Biochemist: The target is single-stranded DNA-binding protein from Streptomyces.

Target sequence: MNETVVTLVGHVATQIDYRETPNGPAARFRFAVRPRFYDRQKEAWTDGATSFYTVWARRSLAANLAASVSVGEPLVLHGRLRVRDEQGEGQRWVSAEIDVLAAGHDLSRGTAAFRRVATVGAPLTEAQKGSVV

Starting binder: SFEAFNFNFKDDKDWRRFDRLFDKFFLENREKFGKKPMSEEQLEEFLEEVAESPEMQEFKREIQ

Structure prediction before any mutation:
Amino acid sequence: MNETVVTLVGHVATQIDYRETPNGPAARFRFAVRPRFYDRQKEAWTDGATSFYTVWARRSLAANLAASVSVGEPLVLHGRLRVRDEQGEGQRWVSAEIDVLAAGHDLSRGTAAFRRVATVGAPLTEAQKGSVV
Amino acid sequence: SFEAFNFNFKDDKDWRRFDRLFDKFFLENREKFGKKPMSEEQLEEFLEEVAESPEMQEFKREIQ
């Protein structure tokens, strides 16, 4: 296994672009991360420069993110990091991207409501009828 | 909810163009935004400036 697995803590920077593709549901958005590191001279944690990632989610996670998360909201993302290096319109673009395996609201920053998604073919309970997407 | 980022991307090529314009703006304005941690207010200011930038506004018109 040659994957780079990371956990990012940050904020949703753009509207989630949700779409159906031939390979199933997909979602993408920009994500802002402000890293922290320990400064030994100050004996204190300090913030580093903000960086941006492109986030990709697939299948049920994509649908659940699109239904649950808006611009500005704080998230914890866990997934596979990749660096994309491409040429377009005479320019080279390098971007940091994450293919998300799991995501959730960062509860150190606020509260969130959980709704269980109903399984296909199962009868919906009263609590589930308003949250199936 | 930012109306300025309310784009209807019809294909992956348009998304990639948006993605590049976002990064280009950040790079071009790194003296203001890219060398320091952004507070939540500064992040919101950055996002507003990206959305209102001439290149991003022109792009939005092109994909409608």

Structural biologist: All structures and binding effects here are computed, and none has been tested experimentally.

Biochemist: What does F5M/W15R/R16K/K36R do to the binder?

Structural biologist: Binder W15 lies against target D17, R28, F29 and W56, R16 pairs with target E97, and F5 and K36 make only glancing contact. Predicted affinity decreases sharply. M5 gains a backbone hydrogen bond to target Q15, but K16 has no lasting partner. R15 pairs with target D17 while approaching target R19 and R28, so repulsion may contribute.

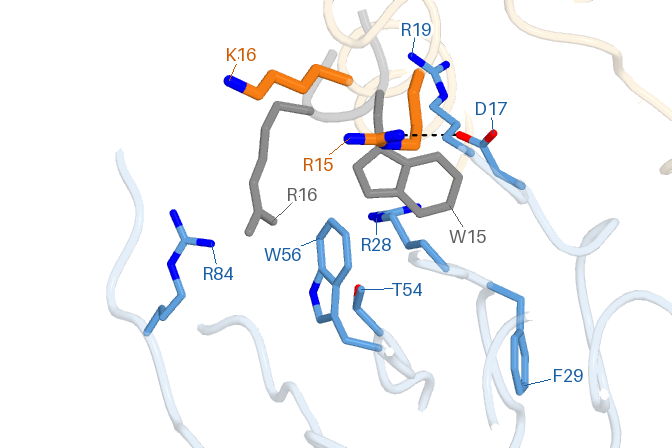
W15R/R16K near target D17, R19, R28 and R84, with old side chains gray, new ones orange and target residues blue. Throughout, dashed lines are the polar contacts of just the one model drawn; the description keeps to bonds found in a majority of the models.

Biochemist: And R20A/K36F, again from the start?

Structural biologist: Binder R20 forms a salt bridge with target E86 and rests on target W93, while K36 grazes target A49 and T50. The modelled interaction gets much weaker, with no reliable binding arrangement. Losing arginine's charge and reach is a plausible cause.

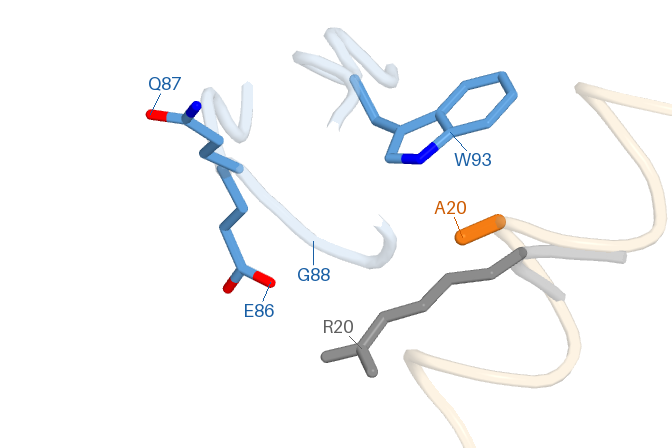
R20A beside target E86 and W93.

Biochemist: What about G34L/S39W?

Structural biologist: These loop residues brush target A49 and R34, respectively. The step is expected to hurt considerably. W39 settles against target R34, while binder P37 loses target R34, D47 and G48, suggesting that added bulk displaces the loop.

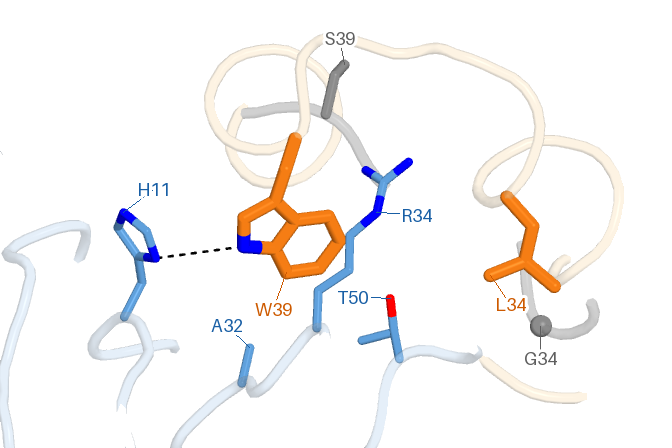
G34L/S39W near target R34 and T50.

Biochemist: How does N6Y/R20K/F22M fare?

Structural biologist: Binder F22 touches target T14, R30 and F52, N6 skims target Q15, and R20 meets target E86 and W93. Predicted affinity decreases. Y6 and K20 preserve their contacts, but M22 keeps only target R30, so the ring's broad surface is probably missed.

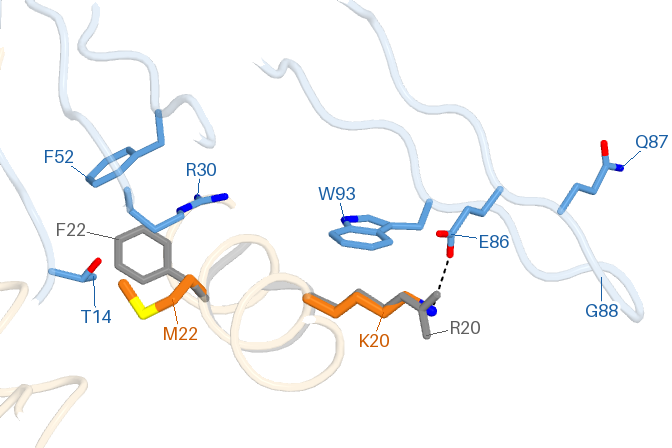
R20K/F22M with target T14, R30, F52, E86 and W93.

Biochemist: And F9N/F22A/P37L/E40S?

Structural biologist: Besides F22 and P37, this changes F9, against target D17, and E40, hydrogen-bonded to target H11. Predicted affinity falls steeply, and the binder cannot be placed reliably. Several supports may be disappearing at once.

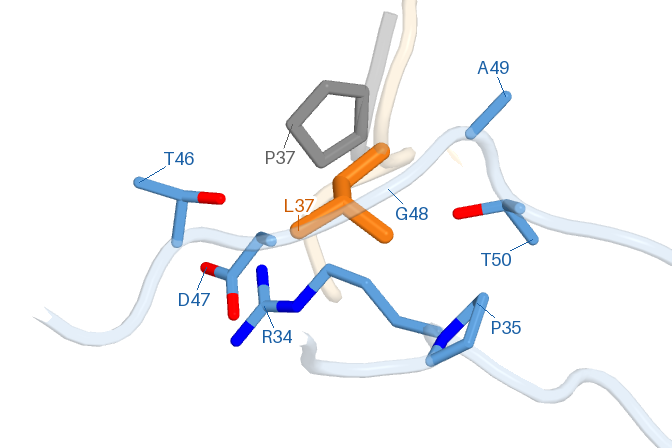
P37L, laid onto the earlier design's pose, near target R34, D47 and G48.

Biochemist: What happens with F2W/F7L/L27F/P37A?

Structural biologist: Binder F2 touches target V71, P37 meets target R34, D47 and G48, and F7 and L27 lack steady partners. Predicted affinity increases, making this the incumbent, the design that later steps build on. W2 spans target V71 and G72, L7 grazes target Q15, A37 gives up target G48, and F27 stays unengaged. Tryptophan's larger ring may help, though no replacement is isolated.

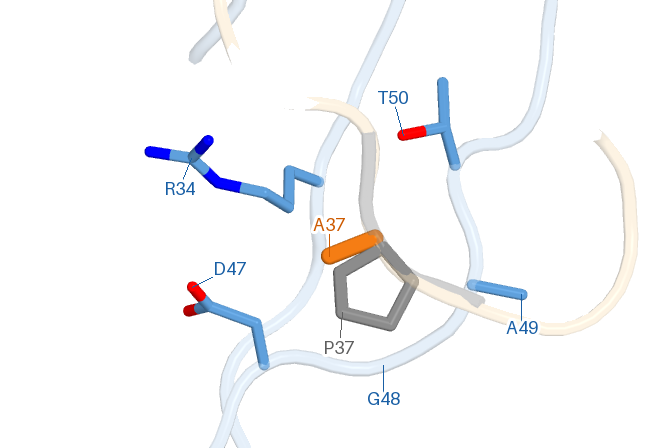
P37A beside target R34, D47 and G48.

Biochemist: What does W15Q/R20Y do to that incumbent?

Structural biologist: Binder W15 covers the target patch around R28 and W56, and R20 pairs with target E86. The modelled interaction weakens greatly. Q15 only hydrogen-bonds to target D17, while Y20 touches target Q91 and W93 without the salt bridge. These contacts apparently cannot repay the lost packing and charge pairing.

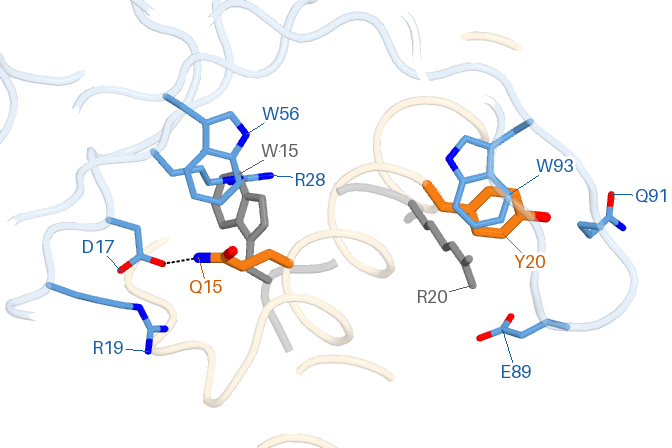
W15Q/R20Y near target D17, R28, W56 and W93.

Biochemist: And W2Q/K35Y/E40H?

Structural biologist: Binder W2 covers target V71 and G72, K35 skims target A49, and E40 hydrogen-bonds to target H11. Predicted affinity drops substantially. Y35 remains marginal, Q2 keeps only target V71, and H40 touches target H11 without the hydrogen bond. Either loss could matter.

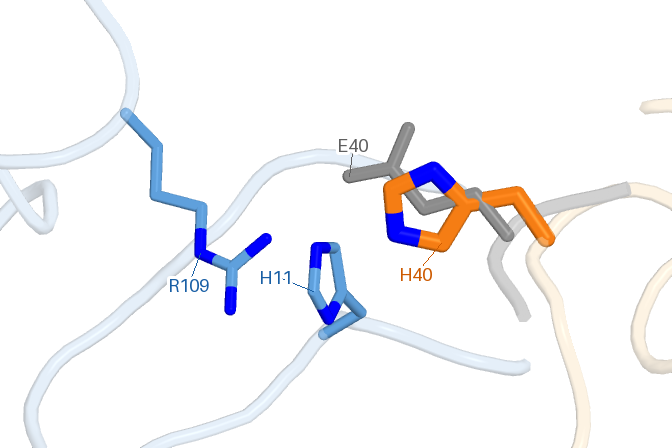
E40H with target H11 and R109.

Biochemist: How about F18I/R20M/K36L/L47F?

Structural biologist: Binder F18 and L47 rest on target T14 and A13, R20 pairs with target E86, and K36 brushes the target loop around A49. This is expected to hurt badly, and no dependable complex emerges. Altered nonpolar shapes and lost charge are both candidate causes.

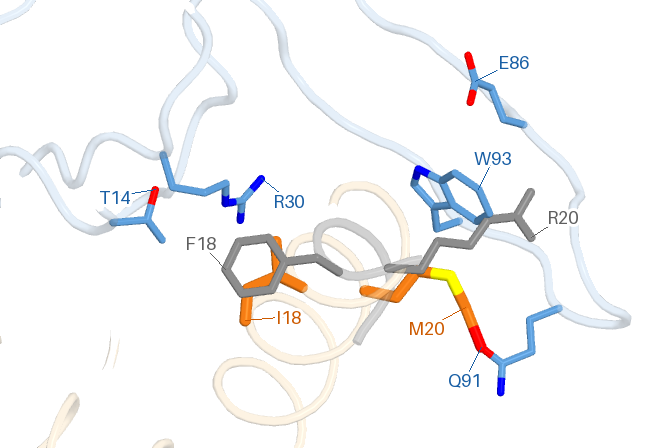
F18I/R20M near target T14, E86 and W93.

Biochemist: And D11L/R16L/K35A/F46M?

Structural biologist: Binder R16 meets target R84, W93 and E97, F46 lies against target F52, and D11 and K35 are peripheral. The modelled interaction gets far weaker. Placement becomes uncertain, so contacts cannot identify the cause.

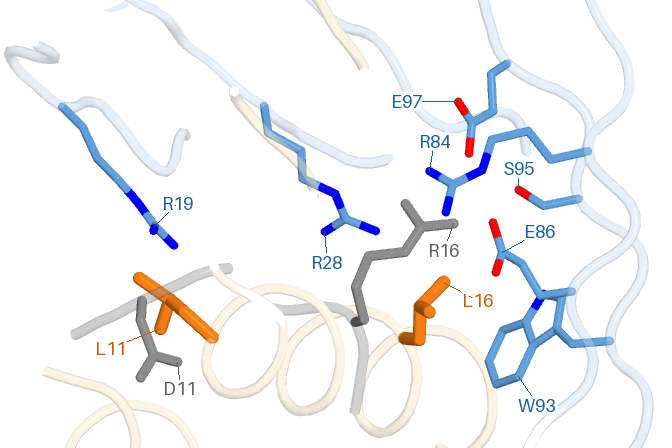
D11L/R16L near target R19, R28, R84 and E97.

Biochemist: What comes of L7Q/F22V?

Structural biologist: Binder L7 only grazes target Q15, whereas F22 touches target T14, R30 and F52. Predicted affinity decreases markedly, leaving no trustworthy pose. Short, branched valine probably cannot fill the ring's space.

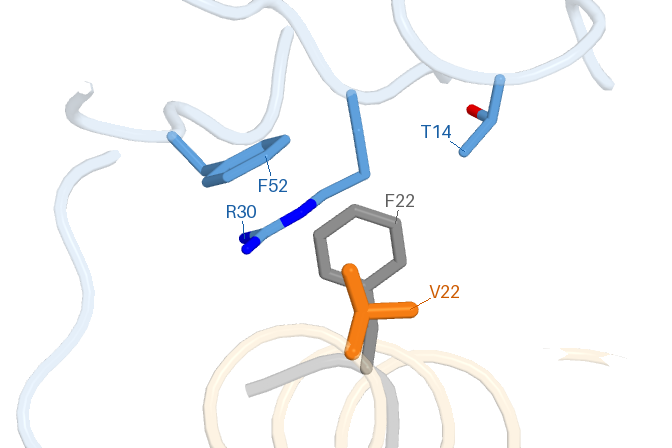
F22V beside target T14, R30 and F52.

Biochemist: And N6Y/E40Y?

Structural biologist: Binder N6 skims target Q15, and E40 hydrogen-bonds to target H11. The modelled interaction gets weaker. Y6 leans on target Q15 and Y40 on target H11 and G72, but the hydrogen bond disappears, suggesting that it outweighs extra packing.

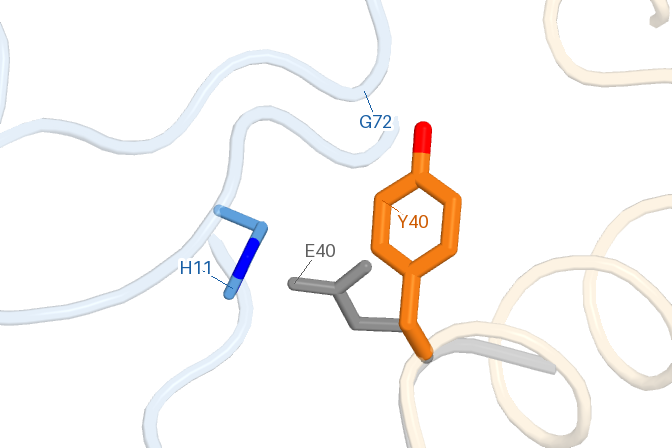
E40Y with target H11 and G72.

Biochemist: What about R16D/F18Y/L43F?

Structural biologist: Binder R16 pairs with target E97, F18 touches target T14, and L43 sits against target A32 and F52. Predicted affinity decreases greatly, with no clear docking arrangement. Aspartate could repel target E97, and the larger side chains could crowd their sites.

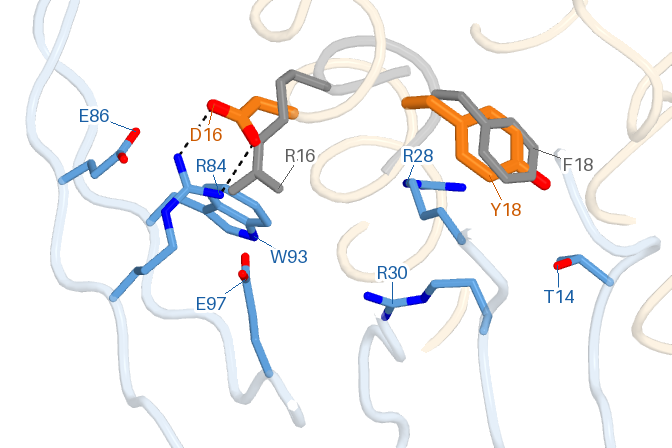
R16D/F18Y near target T14, R84 and E97.

Biochemist: And F5L/D19N/F26M?

Structural biologist: Binder F5 touches target T14, and F26 target F52. D19 forms a salt bridge with target R30 and a hydrogen bond with target T54, but lies near target E97. The modelled interaction gets stronger, and this becomes the incumbent. N19 hydrogen-bonds to target R30, M26 retains target F52, and L5 disengages. A neutral amide may relieve repulsion from target E97, although its contribution is not separable.

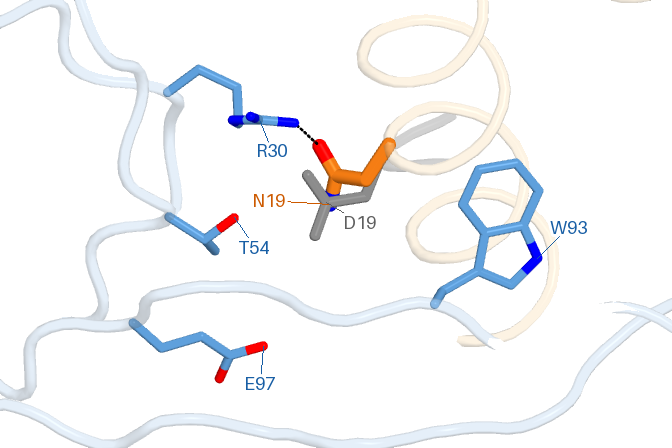
D19N among target R30, T54, W93 and E97.

Biochemist: How does R17H/F22E compare?

Structural biologist: Binder R17 brushes target E89, and F22 rests on target R30 and F52. The pair is expected to hurt severely, and the pose is unresolved. Putting a charge against target F52 is probably costly, even with an arginine nearby.

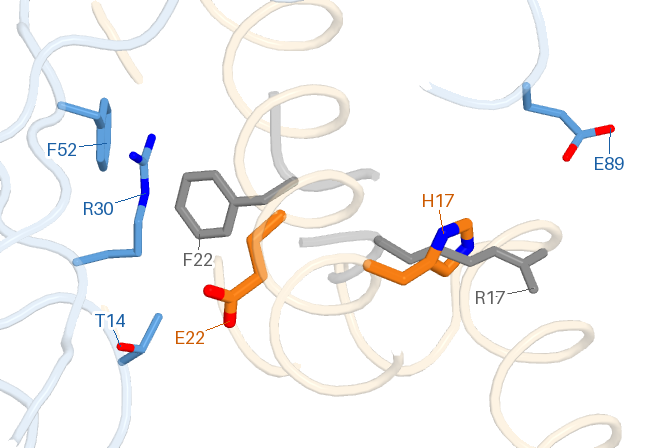
R17H/F22E near target R30, F52 and E89.

Biochemist: And Q42E/S53H?

Structural biologist: Neither original residue contacts the target consistently. Predicted affinity increases, so both replacements join the incumbent. The new side chains also lack steady partners, and contacts do not explain the gain.

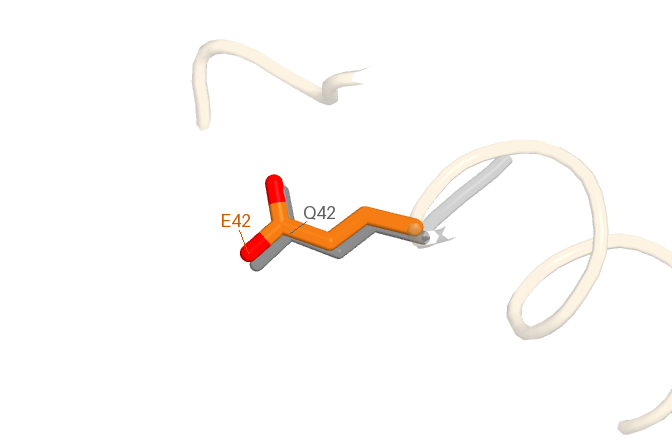
Q42E, with no target residue close enough to draw.

Biochemist: What does W2F/N6D/A37P/E58K do?

Structural biologist: Binder W2 covers target V71 and G72, N6 now rests on target Q15, A37 meets target R34 and D47, and E58 has no steady partner. Predicted affinity decreases sharply. F2 keeps both contacts, D6 hydrogen-bonds to target Q15, P37 adds target G48, and K58 stays unengaged. However, binder K36 loses a backbone hydrogen bond with target T50, perhaps because the neighbouring proline constrains the loop.

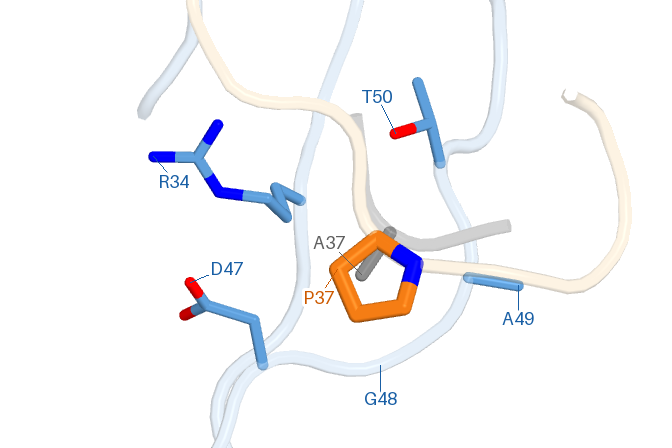
A37P beside target R34, D47, G48 and T50.

Biochemist: And L7N/N19E/G34M?

Structural biologist: Binder L7 has a backbone hydrogen bond with target Q15, N19 bonds to target R30, and G34 skims target A49. The modelled interaction weakens considerably, without a credible pose. Negative charge at position 19 might restore repulsion from target E97.

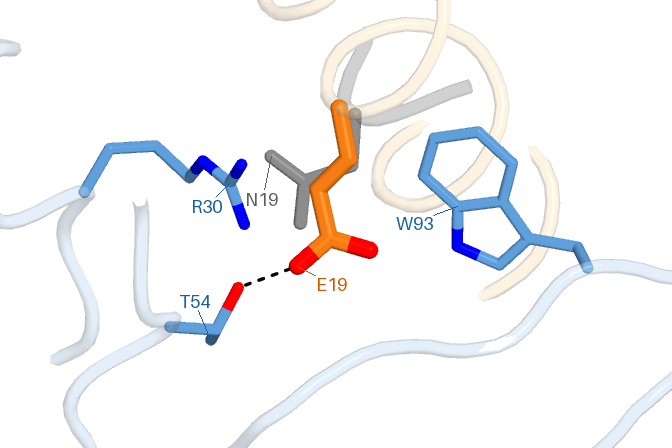
N19E near target R30, T54 and W93.

Biochemist: What about N6M/F22V/D23P?

Structural biologist: Binder N6 touches target Q15, F22 meets target R30 and F52, and D23 pairs with target R30. Predicted affinity falls steeply, and placement is unreliable. Proline removes the charge and may disrupt the first helix, while valine likely sacrifices packing.

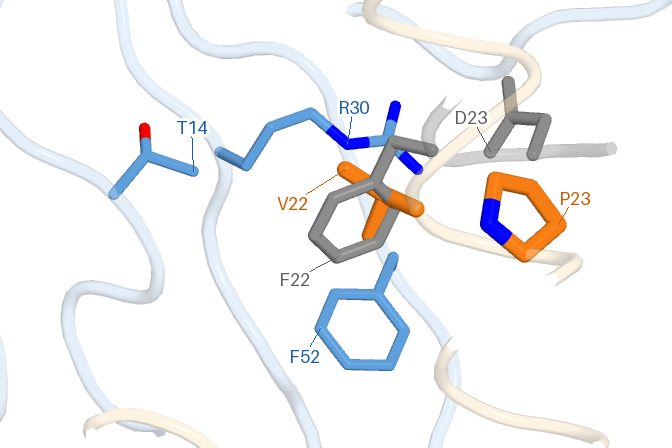
F22V/D23P beside target T14, R30 and F52.

Biochemist: Which design is best overall?

Structural biologist: The one carrying F2W/F5L/F7L/D19N/F26M/L27F/P37A/Q42E/S53H. Its complex is confidently modelled, with predicted affinity far above the start.

Final binder: SWEALNLNFKDDKDWRRFNRLFDKFMFENREKFGKKAMSEEELEEFLEEVAEHPEMQEFKREIQ

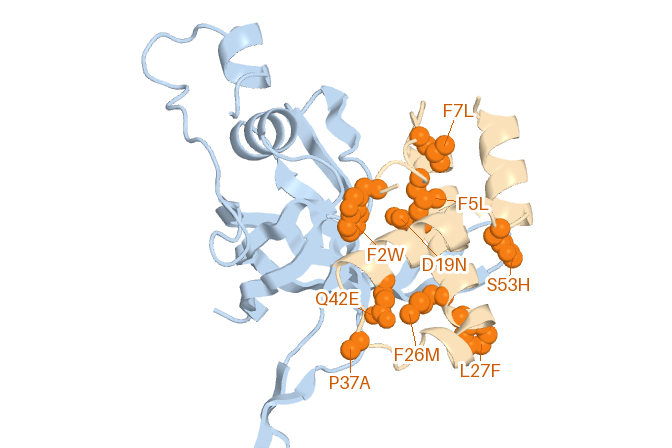
The final complex, with the target pale blue, the binder pale orange and side chains that differ from the start as orange spheres.

Biochemist: So what does this target want from a binder?

Structural biologist: The predictions favor broad packing across its strands. That means aromatic binder residues W15 against target R28 and F29, F18 against target T14, and F22 against target R30 and F52. Nonpolar binder M26, L43 and F46 also surround target F52, while W2 covers target V71 and G72.

For polar contacts, they favor neutral N19 and acidic D23 facing target R30, acidic D12 facing target R28, and E40 hydrogen-bonding to target H11. Long, basic R20 stays against target W93, and the binder loop from K36 to M38 makes backbone hydrogen bonds with target R34 and T50.

They disfavor shrinking or charging binder F22, making position 15 polar, losing E40's hydrogen bond, crowding the loop at positions 34 and 39, and putting proline in the first helix. Because the replacements come in groups, each of these preferences remains an inference.